# Designing a nanobody against a Nif11 domain-containing protein

The target was a Nif11 domain-containing protein from Desulfovibrionaceae: MSIDDALAYMKRMREDPAFRTQVQALHDGDDQDAAWAFVKEQGYEFNFSEFLQAQQEDMESLTLATPQ

The starting nanobody, numbered sequentially along its chain, was: QVQLVESGGGSVQAGGSLRLSCAASGSTENILSMGWFRQAPGKEREGVAALLRSSGSTYYADSVKGRFTVSLDNAKNTVYLQMNSLKPEDTALYYCAAWVILSYDGRPSGFFFYWGQGTQVTVSA

The two are predicted to dock like this:
Amino acid sequence: MSIDDALAYMKRMREDPAFRTQVQALHDGDDQDAAWAFVKEQGYEFNFSEFLQAQQEDMESLTLATPQ
Amino acid sequence: QVQLVESGGGSVQAGGSLRLSCAASGSTENILSMGWFRQAPGKEREGVAALLRSSGSTYYADSVKGRFTVSLDNAKNTVYLQMNSLKPEDTALYYCAAWVILSYDGRPSGFFFYWGQGTQVTVSA
Repeated sequence: MSIDDALAYMKRMREDPAFRTQVQALHDGDDQDAAWAFVKEQGYEFNFSEFLQAQQEDMESLTLATPQ
Repeated sequence: QVQLVESGGGSVQAGGSLRLSCAASGSTENILSMGWFRQAPGKEREGVAALLRSSGSTYYADSVKGRFTVSLDNAKNTVYLQMNSLKPEDTALYYCAAWVILSYDGRPSGFFFYWGQGTQVTVSA
């Protein structure tokens, strides 16, 4: 459970089409919690606030990119 | 589900301007953030600009800061990238991207990421 877990999840969702498809398929099923439970089972444990913080950190890394 | 469609790419000479558009459709009320990435041939895809919908905050890669402006038209669910003072090194395939959160019964049920198809920008010396 951490902001680091949220960052790792965000990277995987950007880079792994099969993972994105699986998360979507679980959400589309009968169990509304299945996608979230699968994400936690994969080792990504975070809450909504930690996701928002991770998103902001991810975006702020753009401003820390290489010198001109 | 959210679908993203980019437009506005093309060819310009160095010093020119282009405006990219990314129209979002589907469950757009659930979009948390939108952004632009780019990928030049033989290079890794890199972040260019991003916008957080809740605060309106914008973020830019240092290489485009002061030249590019990201903005959002909430009524049309469209994010724009105004690109001024273009350089040959800005040549790339530009992708729109979005984070979406879905919830039920007052709590998150999923965090989803969507890519657009990309639009080509070519800047001649």

Every structure and every statement about binding here came from prediction, not measurement.

## CDR3 and the neighbouring loops

The first variant combined S57R in CDR2 with L102Y in CDR3. S57 had no stable contact, while L102 lay against target H27. Computed binding went up, and this variant became the template for further substitutions. R57 only grazed target Q56 and E60, and Y102 stayed on H27. An aromatic ring may suit that histidine, but neither substitution was tested alone.

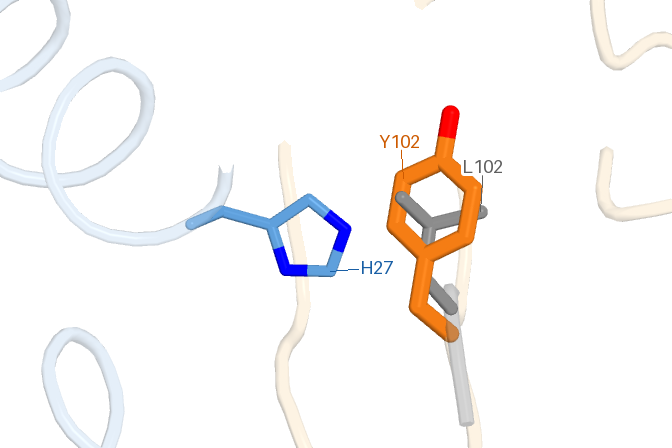
L102Y beside target H27, with the old side chain gray, the new one orange and target residues blue. These views use one predicted model apiece and draw its polar contacts as dashes; some don't hold up in repeat predictions, and the text doesn't count them.

G110F and F111W enlarged adjacent CDR3 residues. G110 had brushed target W36, while F111 sat among target W36, F46, F48 and F51 and made a backbone hydrogen bond to Y9. Computed binding fell sharply. F110 reached target V23, H27, A35 and W36, and W111 added N47, but binder F112 was displaced from H27 and A35. The extra bulk probably disturbed the loop's fit.

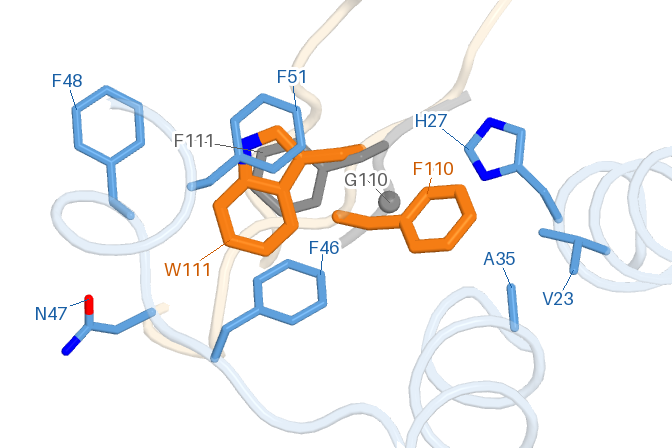
G110F and F111W with target V23, H27, A35, F46, F48 and F51.

Next, Y59F removed a hydroxyl from the CDR2 residue resting on target M59 and E60, and F111S removed the ring from the target's aromatic cluster. Computed binding went far down, and no reliable complex was predicted. Serine would leave that hydrophobic site largely empty, although Y59F may have contributed.

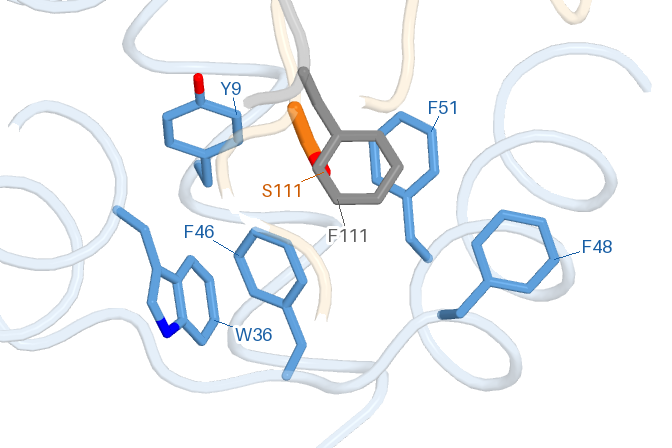
F111S with target Y9, W36, F46, F48 and F51.

In CDR2, A50L and L52V changed two residues touching target M59; binder L52 also touched Q55. Computed binding went down. L50 reached both target residues, but V52 kept only a glancing contact with Q55. Moving bulk between these positions apparently fitted the helix less well.

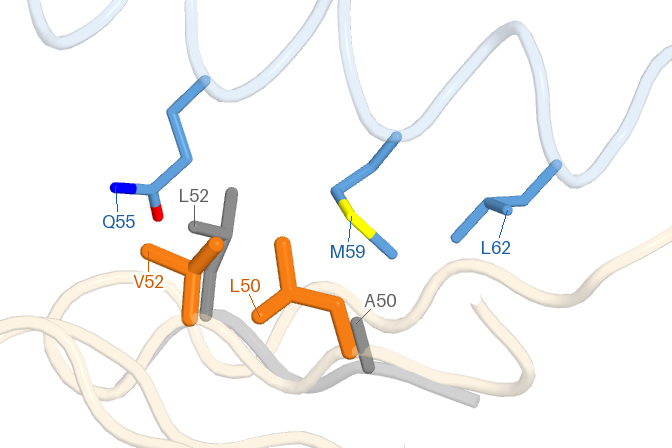
A50L and L52V near target Q55, M59 and L62.

F111Y, on its own, added a hydroxyl to the ring lodged among target W36, F46, F48 and F51. A steep drop in computed binding followed, and the nanobody's placement became uncertain. With its neighbours unchanged, the site may have been unable to accommodate the polar group.

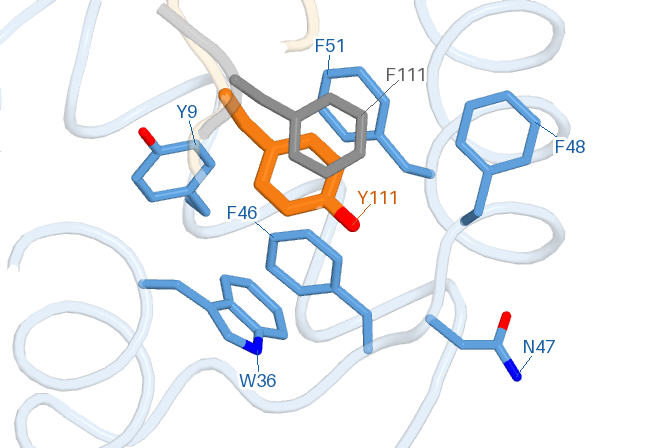
F111Y with target Y9, W36, F46, F48 and F51.

W99M and F111I replaced two CDR3 aromatics with nonaromatic hydrophobic residues. W99 had covered target Y9, M10, M13 and F51, next to the cluster around binder F111. Computed binding again went far down, with no dependable docking. Hydrophobicity alone may not replace broad, flat rings, though the two effects could not be separated.

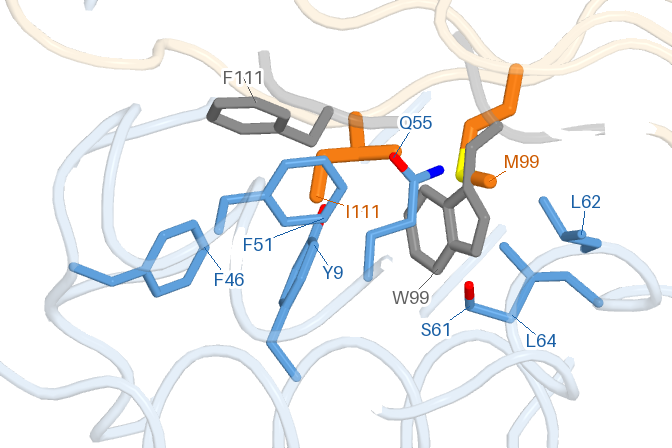
W99M and F111I with target residues including Y9, F46 and F51.

Another variant paired S33G in CDR1 with L51Y in CDR2. S33 had hydrogen-bonded to target Q55, and L51 had scarcely reached target M59. The loss in computed binding was large, and no trustworthy arrangement emerged. Glycine cannot make a side-chain hydrogen bond, and tyrosine may have crowded CDR2.

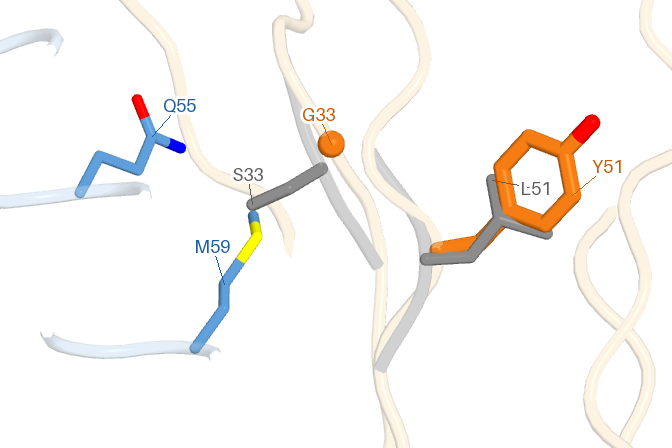
S33G and L51Y near target Q55 and M59.

F111Y was then combined with F112I. Beside F111 in the aromatic cluster, F112 had spread across target V23, Q24, H27 and A35. Computed binding went up, and this variant became the template. Y111 kept the aromatic packing and the bond to target Y9, and added a hydrogen bond to the backbone of target F48. I112 retained only H27. Since F111Y alone had fared so poorly, the smaller neighbour probably let the loop settle where the hydroxyl found a partner.

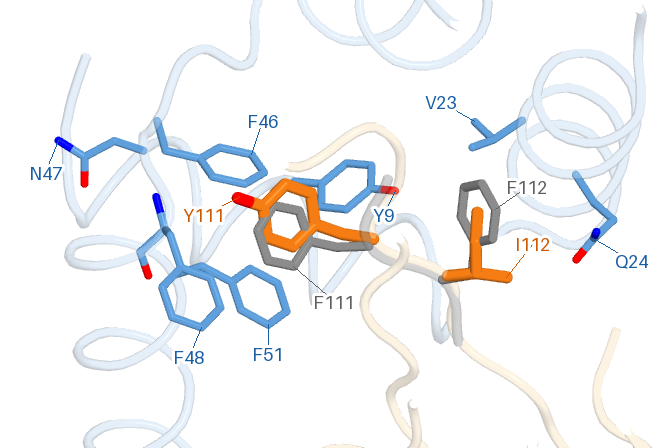
F111Y and F112I with target Y9, V23, Q24, F46, F48 and F51.

S33L and W99V changed the serine bonded to target Q55 and the tryptophan covering target Y9, M10, M13 and F51. Computed binding dropped steeply, leaving no credible model of the complex. Leucine lacks the hydroxyl and valine covers much less surface, so either could have been responsible.

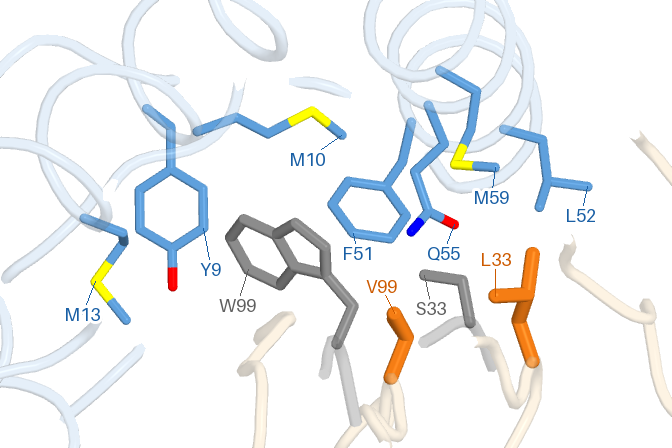
S33L and W99V with target Y9, M10, M13, F51 and Q55.

I101Y altered a CDR3 residue lying against target F48 and F51. Computed binding rose, and the substitution joined the template. Y101 touched only F48, while binder P108 picked up packing against target W36. Ring-to-ring contact with F48, or a better-seated loop, could explain the gain.

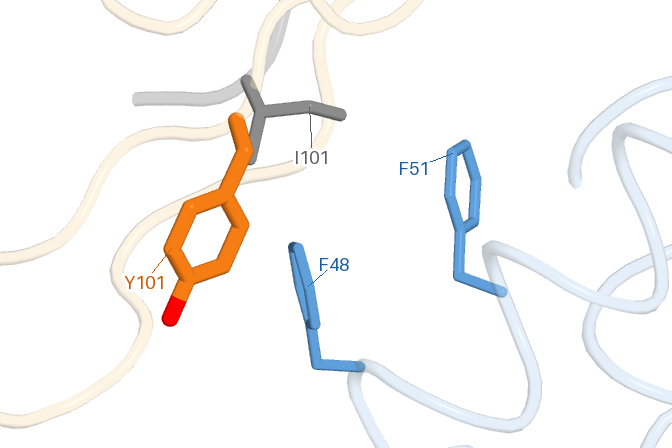
I101Y beside target F48 and F51.

## CDR2 and the helix around target Q56

L52I shifted the branch point of the binder side chain resting on target Q55 and M59. Computed binding held about level, so the template kept leucine. I52 retained M59 and exchanged Q55 for Q56, suggesting that either isomer could cover this patch.

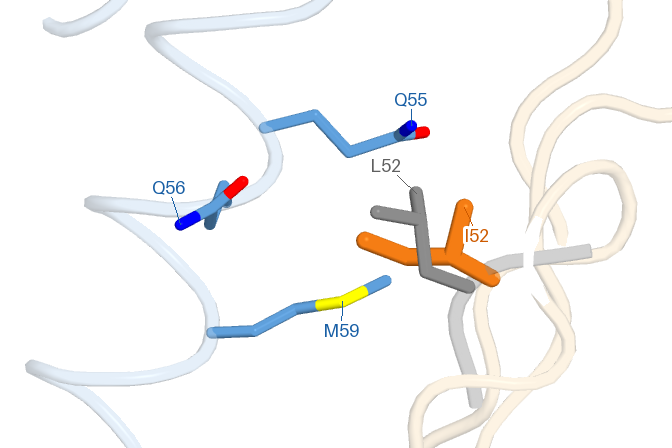
L52I with target Q55, Q56 and M59.

R57K exchanged one positive residue for another at a position with no persistent contact in the template. Computed binding hardly moved, and arginine stayed. K57 only skimmed target Q56, as expected of a peripheral position.

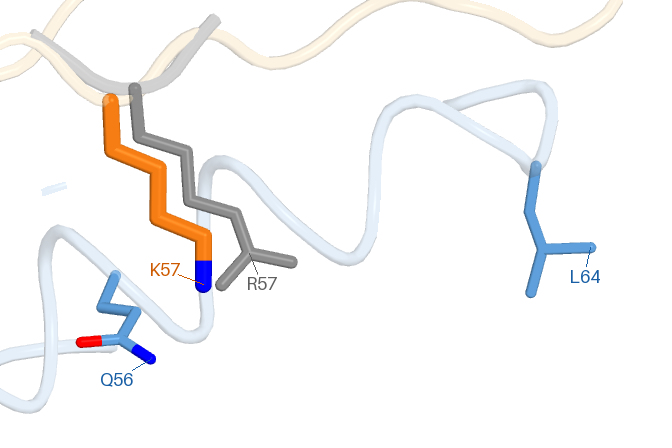
R57K near target Q56 and L64.

S54R lengthened another CDR2 residue that stood clear of the target. With computed binding essentially unchanged, it was not adopted. R54 just brushed target L52 and formed no salt bridge, so its charge apparently added little.

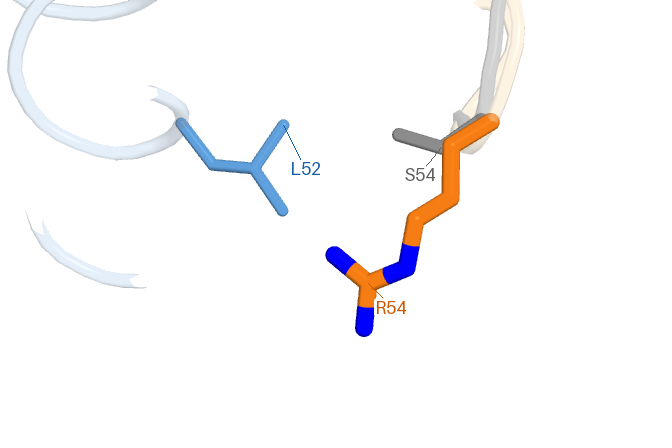
S54R near target L52.

## CDR3 along the target's aromatic face

Y111F and I112F restored the original pair. Y111 had occupied the aromatic cluster and bonded to the backbone of target F48, while I112 touched target H27. Computed binding went down. F112 regained target V23, Q24 and A35, but F111 could not bond to F48. That hydrogen bond seemed to be worth more than the wider packing.

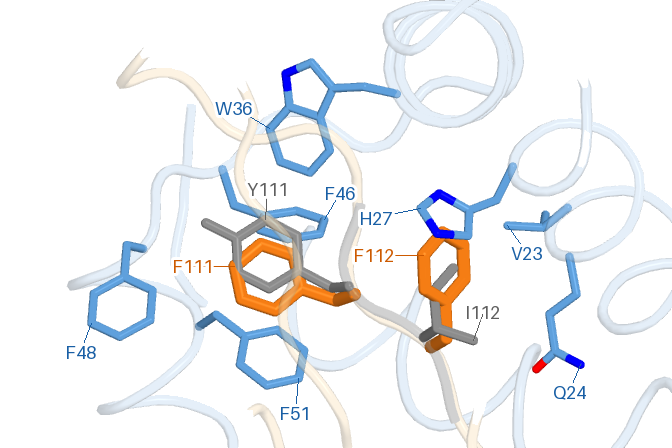
Y111F and I112F with target V23, Q24, H27, W36, F46, F48 and F51.

Y104D, replacing a CDR3 ring that leaned on target Q32, came with Y111F, which removed the hydroxyl bonded to target F48. Computed binding fell a long way. Besides the loss of that bond, D104 sat close to target D33, where the like charges probably repelled each other.

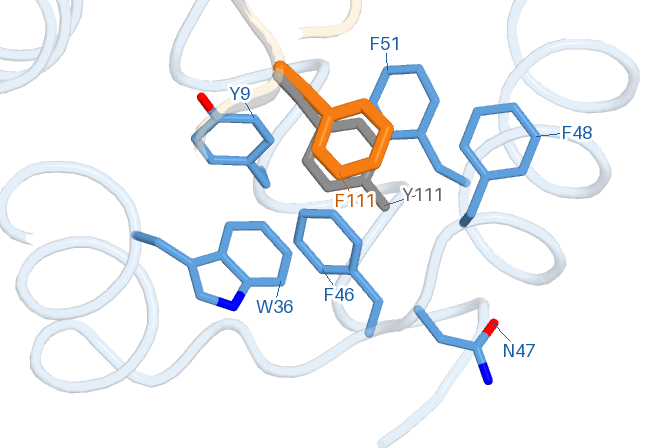
Y111F with target Y9, W36, F46, F48 and F51.

Y104F with Y111F kept both rings, one on target Q32 and one in the cluster, but removed their hydroxyls. Computed binding declined, though less severely. F104 still touched Q32, leaving the missing bond to target F48 as a plausible cause. This variant differed from the previous one only at position 104, where aspartate was therefore the poorer choice.

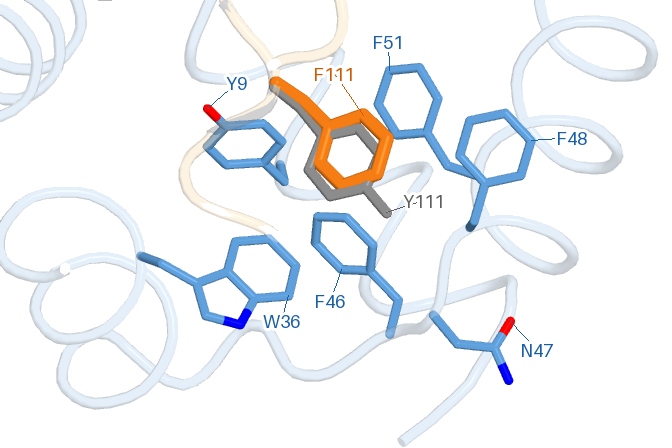
Y111F among target Y9, W36, F46, N47, F48 and F51.

## The flanks of the interface

S33H and R57Y put rings in place of the serine bonded to target Q55 and the peripheral arginine. Computed binding went down markedly. H33 pressed on target Q55 and M59 without the hydrogen bond, binder L52 lost Q55, and Y57 found no lasting partner. Histidine was probably too bulky here, although its effect was not isolated.

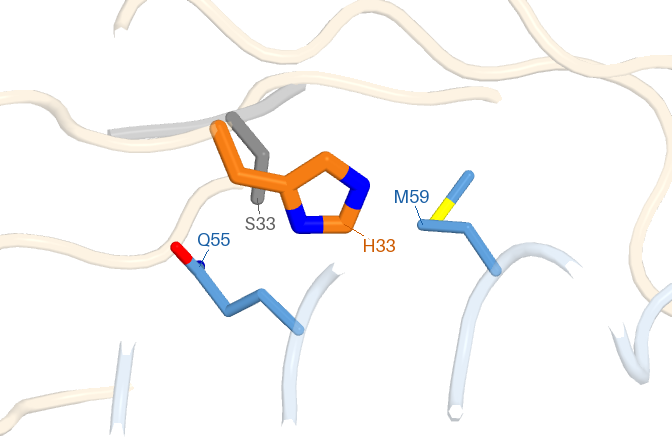
S33H beside target Q55 and M59.

In CDR3, R107N changed the residue salt-bridged to target D33, and S109F enlarged one that lightly touched target H27, Q32, A35 and W36. Computed binding decreased. F109 lay on H27 and Q32, but N107 made no stable contact, and binder Y104 and P108 lost their packing. The new ring apparently could not offset those losses.

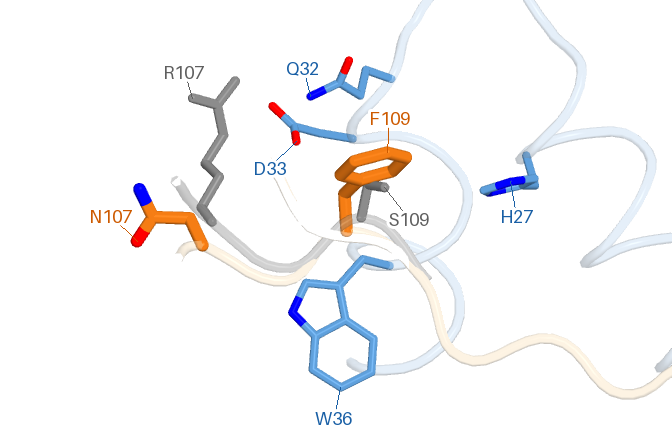
R107N and S109F with target H27, Q32, D33 and W36.

L32F changed a CDR1 residue nestled against target F48 and F51, while T58N changed a CDR2 residue without steady contacts. The result was a large fall in computed binding. F32 left F48 and lay on target F51, L52 and Q55, and N58 remained unengaged. Leucine may have fitted the cluster's edge better, but the contacts did not explain so large a drop.

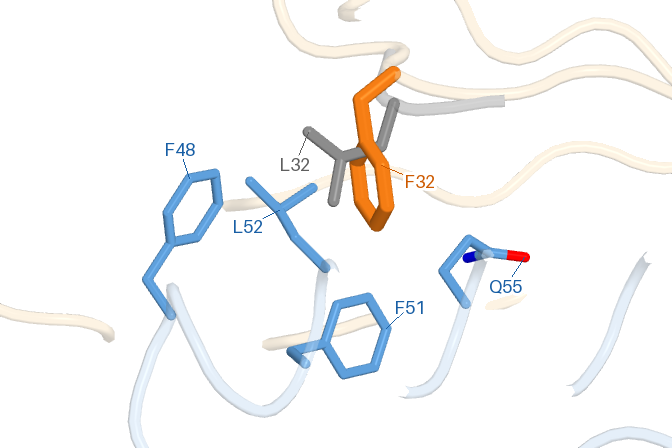
L32F with target F48, F51, L52 and Q55.

## What this target wants

The best design carried S57R, I101Y, L102Y, F111Y and F112I. Its interface was confidently modelled, and its computed binding was far above that of the starting nanobody.

Final sequence: QVQLVESGGGSVQAGGSLRLSCAASGSTENILSMGWFRQAPGKEREGVAALLRSSGRTYYADSVKGRFTVSLDNAKNTVYLQMNSLKPEDTALYYCAAWVYYSYDGRPSGYIFYWGQGTQVTVSA

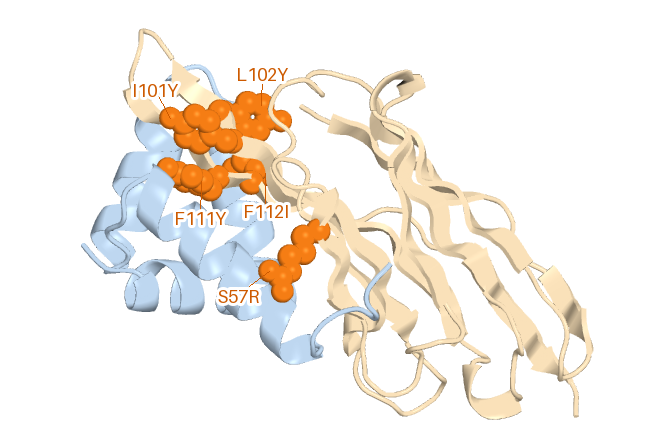
The final complex, with the target pale blue, the binder pale orange and side chains that differ from the start as orange spheres.

The predictions favored an aromatic CDR3 against the target's hydrophobic face. Binder Y111 filled the cluster of target W36, F46, F48 and F51 and bonded to the F48 backbone, but was favored only alongside the smaller I112. Binder W99 covered target Y9, M10, M13 and F51, while Y101 met F48 and Y102 met H27.

Around this core, the predictions favored keeping binder L32 on target F48 and F51, the small hydrogen-bonding S33 at target Q55, and A50 with leucine or isoleucine at 52 against target M59. They also favored a ring at binder 104 and the positive R107 near target D33. Binder positions 54 and 57 tolerated the basic residues tried.

The clearest thing to avoid was negative charge near target D33. Variants that removed the rings at binder 99 or 111, replaced S33, or added bulk at 32, 109 or 110 also lost computed binding, though each carried a second substitution. Overall, the predictions favored well-fitted rings and satisfied polar groups over simply touching more of the target.